# Tuning an antibody Fv against a YdhG-like protein

The target is a YdhG-like domain-containing protein from Lactobacillales: MTVITDYLATVPEAHRSYATEMYELLKKLLPKATERISYDMPSFWRGHTLVYFAAAKNHLGFYPTPQPIIAFEDDLKAYKTSKGAIQLPYDQPLPAELITKIVEFQKQRYQV

The starting Fv is: VH: EVTLKESGPALVKPTQTLTLTCTFSGFSISKELQSAGWIRQPPGKALEWLANIYLSDEKYYNPSLKNRLTISKDTSKNQVVLTMTNMDPVDTATYYCARRRNIDDVVWGQGTMVTVSS VL: DIQMTQSPSSLSASVGDRVTITCLASEDIIIALAWYQQKPGKAPKLLIYAIDLLASGVPSRFSGSGSGTDYTLTISSLQPEDFATYYCQQGYSDAYTFGGGTKVEIK

Computed backbone of the complex, before any changes:
Amino acid sequence: MTVITDYLATVPEAHRSYATEMYELLKKLLPKATERISYDMPSFWRGHTLVYFAAAKNHLGFYPTPQPIIAFEDDLKAYKTSKGAIQLPYDQPLPAELITKIVEFQKQRYQV
Amino acid sequence: EVTLKESGPALVKPTQTLTLTCTFSGFSISKELQSAGWIRQPPGKALEWLANIYLSDEKYYNPSLKNRLTISKDTSKNQVVLTMTNMDPVDTATYYCARRRNIDDVVWGQGTMVTVSS
Amino acid sequence: DIQMTQSPSSLSASVGDRVTITCLASEDIIIALAWYQQKPGKAPKLLIYAIDLLASGVPSRFSGSGSGTDYTLTISSLQPEDFATYYCQQGYSDAYTFGGGTKVEIK
Repeated sequence: MTVITDYLATVPEAHRSYATEMYELLKKLLPKATERISYDMPSFWRGHTLVYFAAAKNHLGFYPTPQPIIAFEDDLKAYKTSKGAIQLPYDQPLPAELITKIVEFQKQRYQV
Repeated sequence: EVTLKESGPALVKPTQTLTLTCTFSGFSISKELQSAGWIRQPPGKALEWLANIYLSDEKYYNPSLKNRLTISKDTSKNQVVLTMTNMDPVDTATYYCARRRNIDDVVWGQGTMVTVSS
Repeated sequence: DIQMTQSPSSLSASVGDRVTITCLASEDIIIALAWYQQKPGKAPKLLIYAIDLLASGVPSRFSGSGSGTDYTLTISSLQPEDFATYYCQQGYSDAYTFGGGTKVEIK
């Protein structure tokens, strides 16, 4: 049990599997990162916070910081985004390939 | 709908222990809680975070007040409780409880004013 | 610990004005920045979370921006119901810190 698996138990049942899928993907991509709760959001930290995610009412929020959102602007056209957030609708599959690219970009930026 | 109500004494003497209770209605803290917490506001001053408690029963405290604070859940009464020891006149404030269900779903209580002697 | 310096501490503006409030963090808080509105005698209300995402029911005249240590709340066209005190909050550290507040007064 980790702080993030405790968080997942609090996610409404209808959305819990989606959030768990994100967690399992991020854990696989970031095995050396520390799992944290920051701003009441699950996060992965290795000298810097690399990514966050959190359940919202109608989407899973993925927060990879601004630089990846700029870098992957073309790939992100199908999603609602802000400077630091990508909104992943619960009624669409988790975009695992895109998330992987974003996480690998962050790992390269922070040399982790 | 979801409401939170703070209750406790309006007046406390210096050195006494303050106990505040937040009672939840329309929301189960045993099943539906991400986190709950306490924030205070001295008259005319900024908000100050005190403590959070999670569904898992993990607890976090403001480091400057850590030795004086205890937060707990009473799931049988659907309540979150804050205890603050060794009260001083500078602790005079409105005390709020708040809860989070999702990153975009935060609800605050109306607050309760606590005056420490004078 | 992380300090949040909010400016200005107060301002006066007319209905229809564009209002900008600044919050400076003593270190990078990445995405962990929220804005709250507090009207007199009321509890704070979440306006913006994660720097620039509007909470439910918040009018689109409110917007957030910033990165690193510098963050801004903007009201594009001030309305009479917007007079309030506004607080930024960081949640990156264990000691969730509020800014000192900005009181917005309407002339």

The site centres on a target loop carrying Tyr39 and Asp40, with the helix bearing Tyr7 and Thr10 on one side and strand residues Tyr52 and Tyr63 on another. Binder residues are marked HC (heavy chain) or LC (light chain) and numbered sequentially along each chain; unmarked residues are the target's. All structures and binding effects here are model predictions, so experiments might disagree.

Each mutant is built on the best design so far, called the reference, and compared with it.

## Around Tyr39 and the light-chain edge

The first mutant combines HC D104V and LC A34L. HC Asp104, in CDR-H3, rests against Ala56, while LC Ala34, in CDR-L1, just grazes Tyr39. Predicted affinity drops sharply, and neither change is kept. The mutant has no reliable modelled pose. Lost charge or crowding near Tyr39 could be responsible, but the two cannot be separated.

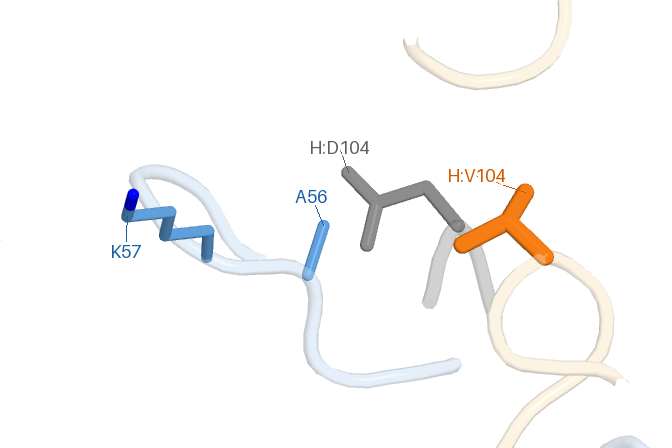
HC D104V near Ala56 and Lys57, with the old side chain gray, the new one orange and target residues blue. In every panel, a dashed line is a polar contact in that particular model; some don't hold up in repeat predictions, and the text doesn't count them.

LC L53F puts an aromatic ring in place of a CDR-L2 leucine lying against Ala85. The computed outcome is a strongly destabilized complex, so leucine stays. No trustworthy pose emerges; perhaps this edge lacks room for a rigid ring.

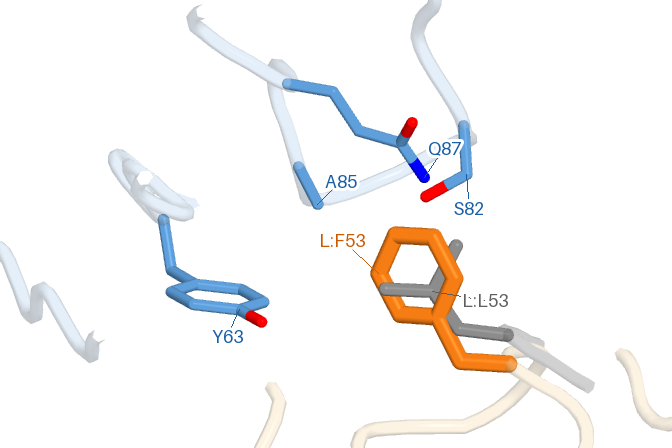
LC L53F with target Tyr63, Ser82, Ala85 and Gln87.

Next come HC E58V, at a CDR-H2 glutamate that brushes Val3, and LC A32L, at a CDR-L1 alanine against Tyr39. Predicted binding is about level with the reference, which stands. HC Val58 makes no lasting contact, while LC Leu32 reaches Met41 and Tyr52. Tyr39 gains LC Tyr96 as a partner but loses HC Ile103, so packing seems merely redistributed.

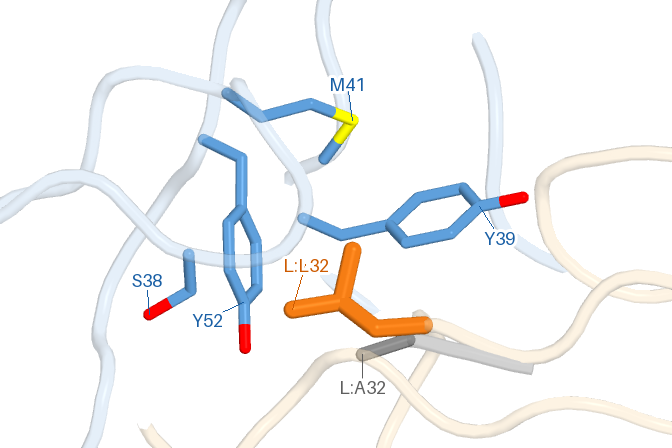
LC A32L among target Ser38, Tyr39, Met41 and Tyr52.

LC G91N adds a side chain to a CDR-L3 glycine that shares a backbone hydrogen bond with Tyr39. Modelled affinity reads roughly flat, and glycine is retained. The asparagine leans on Tyr39 and hydrogen-bonds to Asp40, but the backbone bond goes, plausibly an even trade.

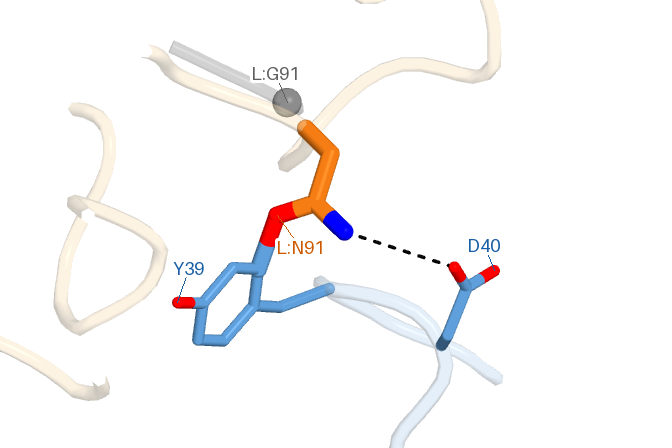
LC G91N beside target Tyr39 and Asp40, with the old binder laid onto the new pose.

## CDR-H3 and the neighbouring light-chain loops

HC I103P alters a CDR-H3 isoleucine that touches Tyr39, Met41, Ala54 and Ala56 and forms a backbone hydrogen bond with Ala55. The change is predicted to stabilize the complex greatly, and this mutant becomes the reference.

Proline keeps only Tyr39 and Met41, but its surroundings adjust. HC Asn102 now hydrogen-bonds to Tyr7 and the Ala55 backbone, and the LC Ala50 backbone bonds to Tyr39. Lost are the HC Tyr54 bond to Asp40 and the packing of HC Leu55 on Thr10 and HC Asn102 on Ala56. Proline's ring restricts the backbone, so it probably holds the loop in a shape that suits its neighbours.

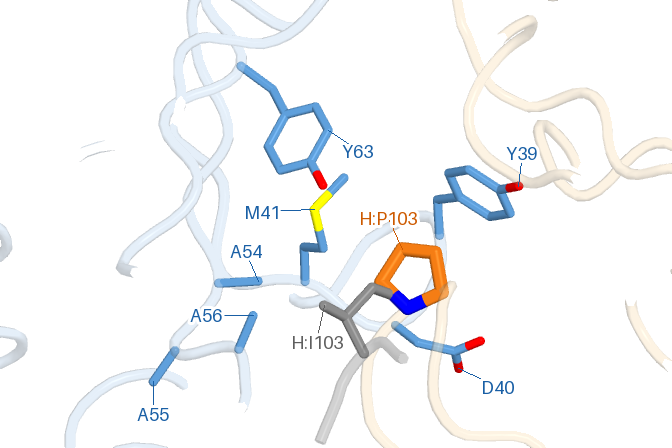
HC I103P with target Tyr39, Met41, Ala54, Ala55 and Ala56.

HC P103S swaps that proline, seated on Tyr39 and Met41, for a small polar residue. Expected binding falls far below the reference, so proline stays. There is no dependable pose to inspect, but serine presumably gives up both the backbone restraint and the nonpolar surface that isoleucine also offered.

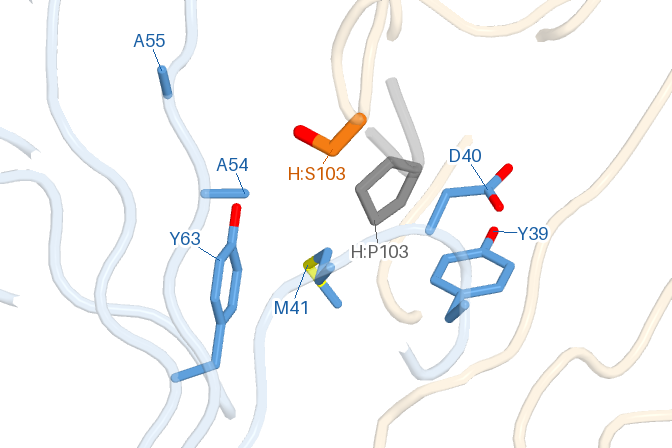
HC P103S with target Tyr39, Asp40, Met41 and Ala54.

LC L53I moves the branch point of a leucine that now sits against Ser82. Predicted affinity hardly shifts, and the change is left out. Isoleucine touches Ser82 too. Taken with the phenylalanine result, this suggests a spot suited to medium aliphatic side chains.

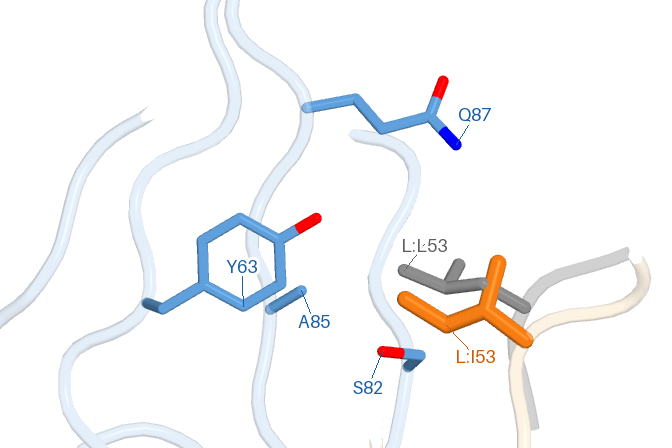
LC L53I with target Tyr63, Ser82, Ala85 and Gln87.

LC I31V and LC A50D arrive together. The CDR-L1 isoleucine contacts Tyr52, Tyr63 and Pro66, and the CDR-L2 alanine's backbone bonds to Tyr39. In the model, the pair severely destabilizes the complex and is discarded. No pose is convincing. Burying a carboxylate among tyrosines could be costly, though the shorter valine may contribute.

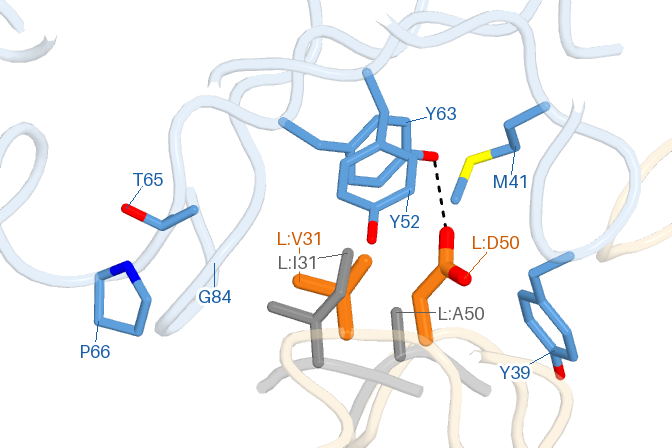
LC I31V and LC A50D near target Tyr39, Tyr52, Tyr63 and Pro66.

HC N102L replaces the asparagine that touches Ala54 and bonds to Tyr7 and the Ala55 backbone, while LC I51E replaces an isoleucine skimming Lys83. Computed binding is far weaker than for the reference, and both are dropped.

HC Leu102 lies along Ala55, Ala56 and Lys57 without those hydrogen bonds, and LC Glu51 still hardly reaches Lys83. Some CDR-H2 contacts return, but HC Pro103 trades Tyr39 for Ala54, HC Arg101 loses its bond to the Thr10 backbone, and LC Leu53 leaves Ser82. The missing amide is a likely cause, although it is not tested alone.

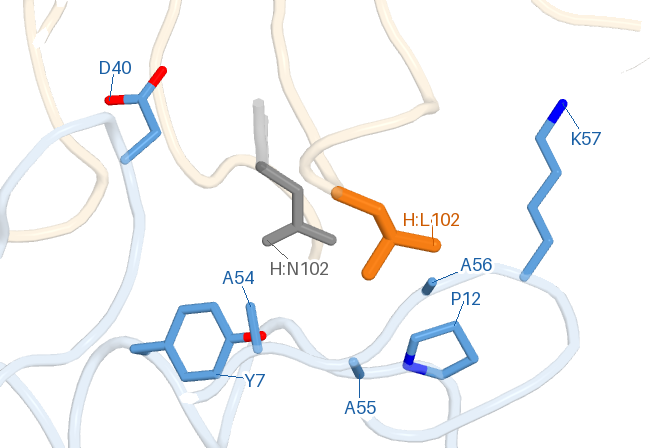
HC N102L with target Tyr7, Ala54, Ala55, Ala56 and Lys57.

## The helix side and the tyrosine patch

HC Q34V shortens a CDR-H1 glutamine resting on Tyr7. Predicted affinity goes up, making this the reference. Valine contacts both Tyr7 and Asp40, while HC Leu55 picks up Asp6 and LC Tyr96 settles against Asp40. A compact nonpolar side chain may let the surfaces fit more closely.

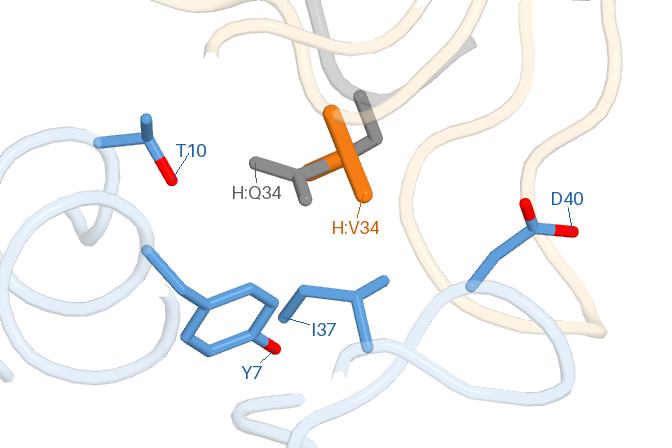
HC Q34V among target Tyr7, Thr10, Ile37 and Asp40.

LC Y49D changes a framework tyrosine in marginal contact with Tyr39 and Tyr63. The modelled complex is much less stable, so tyrosine remains. The aspartate touches and hydrogen-bonds to Tyr39, and other contacts appear, including HC Pro103 with Tyr63. However, Tyr39 loses HC Pro103 and the LC Ala50 backbone bond, and LC Ile31 leaves Pro66. The new bond apparently comes at the expense of a better arrangement.

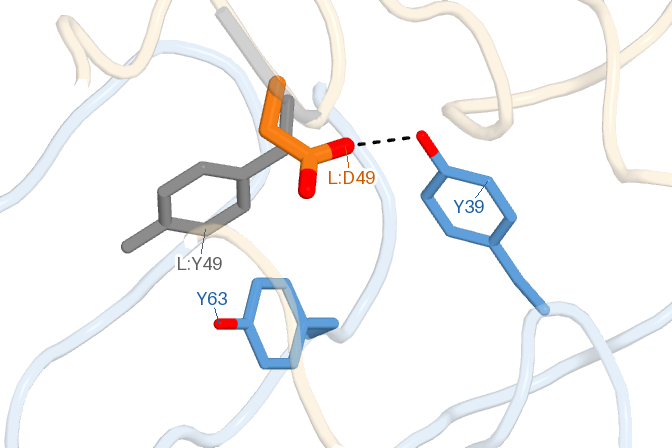
LC Y49D beside target Tyr39 and Tyr63.

HC K31L and HC E32H replace two charged CDR-H1 residues on the fringe of Thr10. Predicted binding roughly matches the reference, and neither is adopted. Both newcomers remain just as peripheral, which probably explains the indifference.

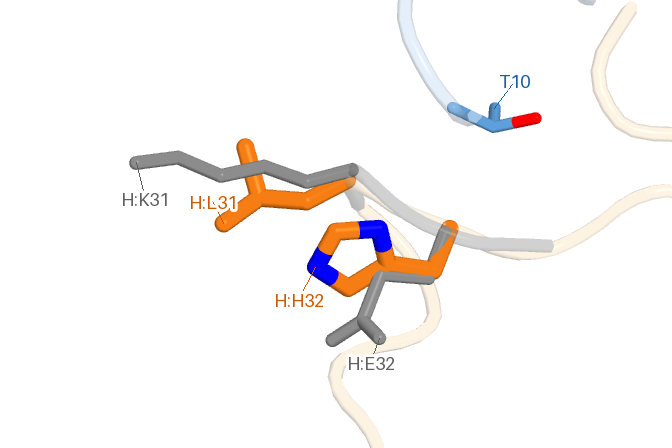
HC K31L and HC E32H near target Thr10.

LC I31T puts a smaller, polar residue where isoleucine meets Tyr52, Tyr63 and Pro66. Computed affinity is essentially flat, and isoleucine stays. Threonine makes only glancing contacts, but LC Ile30 moves from Thr65 to Tyr52, adding a hydrogen bond through its backbone, and LC Ala50 meets Tyr63. The neighbours seem to compensate, which also casts suspicion on LC A50D in the earlier pair.

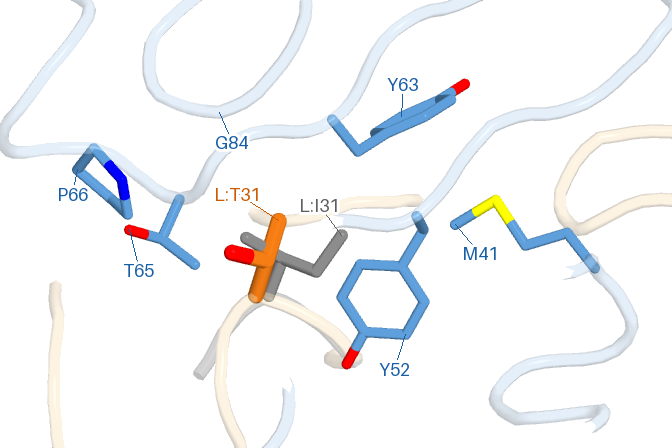
LC I31T with target Tyr52, Tyr63, Thr65 and Pro66.

## The loops around Asp40 and Met41

HC R100A removes a CDR-H3 arginine salt-bridged to Asp40, and LC Y92H replaces a CDR-L3 tyrosine whose backbone bonds to Ser38. Together they are predicted to stabilize the complex, and both enter the reference. HC Ala100 still touches Asp40, while LC His92 only brushes Ser38 and Tyr52. With the salt bridge and hydrogen bond gone, the contacts do not explain the gain, and neither change can be credited alone.

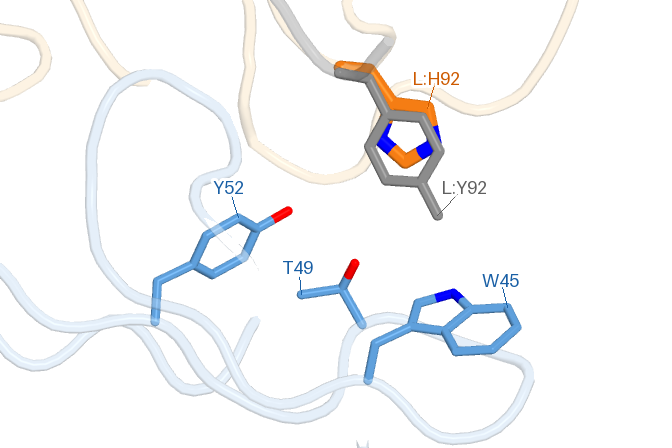
LC Y92H with target Trp45, Thr49 and Tyr52.

HC N102D and HC P103E introduce adjacent acids. The asparagine touches Ala54 and bonds to Tyr7 and the backbones of Asp40 and Ala55; the proline covers Tyr39 and Met41. Expected binding is far down against the reference, so the pair is rejected. No clear pose forms. Plausibly, the charges repel Asp40 and suit the nonpolar patch poorly, and aspartate also lacks asparagine's side-chain donor.

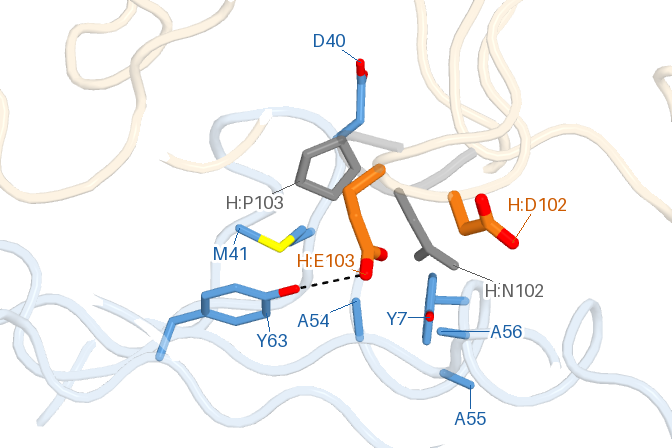
HC N102D and HC P103E near target Tyr7, Asp40, Met41 and Ala55.

HC P103W enlarges the residue on Tyr39 and Met41, while LC D52T replaces a CDR-L2 aspartate that lies against Lys83 and bonds to its backbone. Predicted affinity falls steeply, and the reference holds. Without a credible pose the cause is uncertain: tryptophan may crowd or reshape the loop, and the Lys83 contact may suffer too.

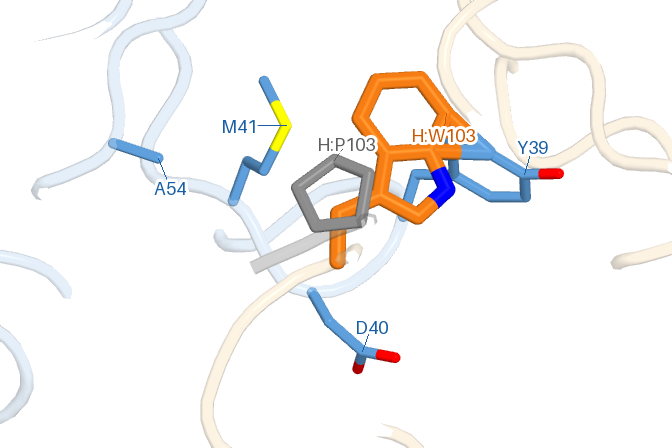
HC P103W with target Tyr39, Asp40, Met41 and Ala54.

## The whole interface

The best design carries HC Q34V, HC R100A, HC I103P and LC Y92H. It is predicted to bind far better than the starting Fv, with a confidently modelled interface.

Its sequence is: VH: EVTLKESGPALVKPTQTLTLTCTFSGFSISKELVSAGWIRQPPGKALEWLANIYLSDEKYYNPSLKNRLTISKDTSKNQVVLTMTNMDPVDTATYYCARARNPDDVVWGQGTMVTVSS VL: DIQMTQSPSSLSASVGDRVTITCLASEDIIIALAWYQQKPGKAPKLLIYAIDLLASGVPSRFSGSGSGTDYTLTISSLQPEDFATYYCQQGHSDAYTFGGGTKVEIK

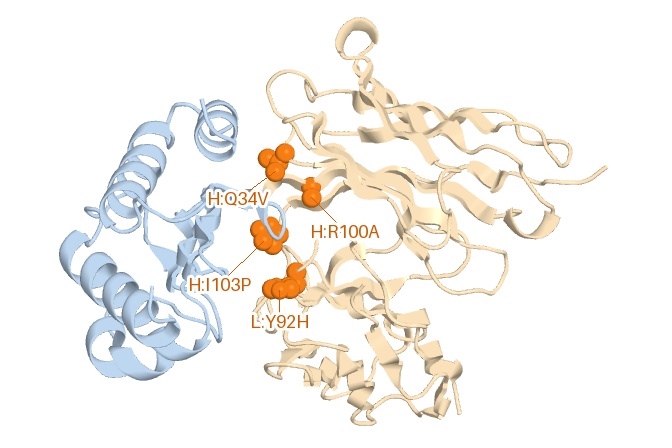
The final complex, with the target pale blue, the binder pale orange and side chains that differ from the start as orange spheres.

The predictions favor a binder organized around Tyr39 and Asp40. In CDR-H3, that means proline at HC 103 against Tyr39 and Met41, beside a neutral amide at HC 102 that bonds to Tyr7 and the Ala55 backbone. Asp40 appears not to need a salt bridge: compact HC Val34 and HC Ala100 flank it, while HC Ser35 and LC Tyr96 supply hydrogen bonds.

On the light chain, the models favor keeping tyrosine at LC 49, alanine at LC 50 and a medium aliphatic residue at LC 53. LC 31 tolerates threonine, and peripheral HC 31 and HC 32 seem to matter little. The clearest things to avoid are serine at HC 103, phenylalanine at LC 53 and aspartate at LC 49. Acids at HC 102, HC 103 or LC 50, leucine at HC 102 and tryptophan at HC 103 also look unfavorable, though that evidence comes only from paired changes.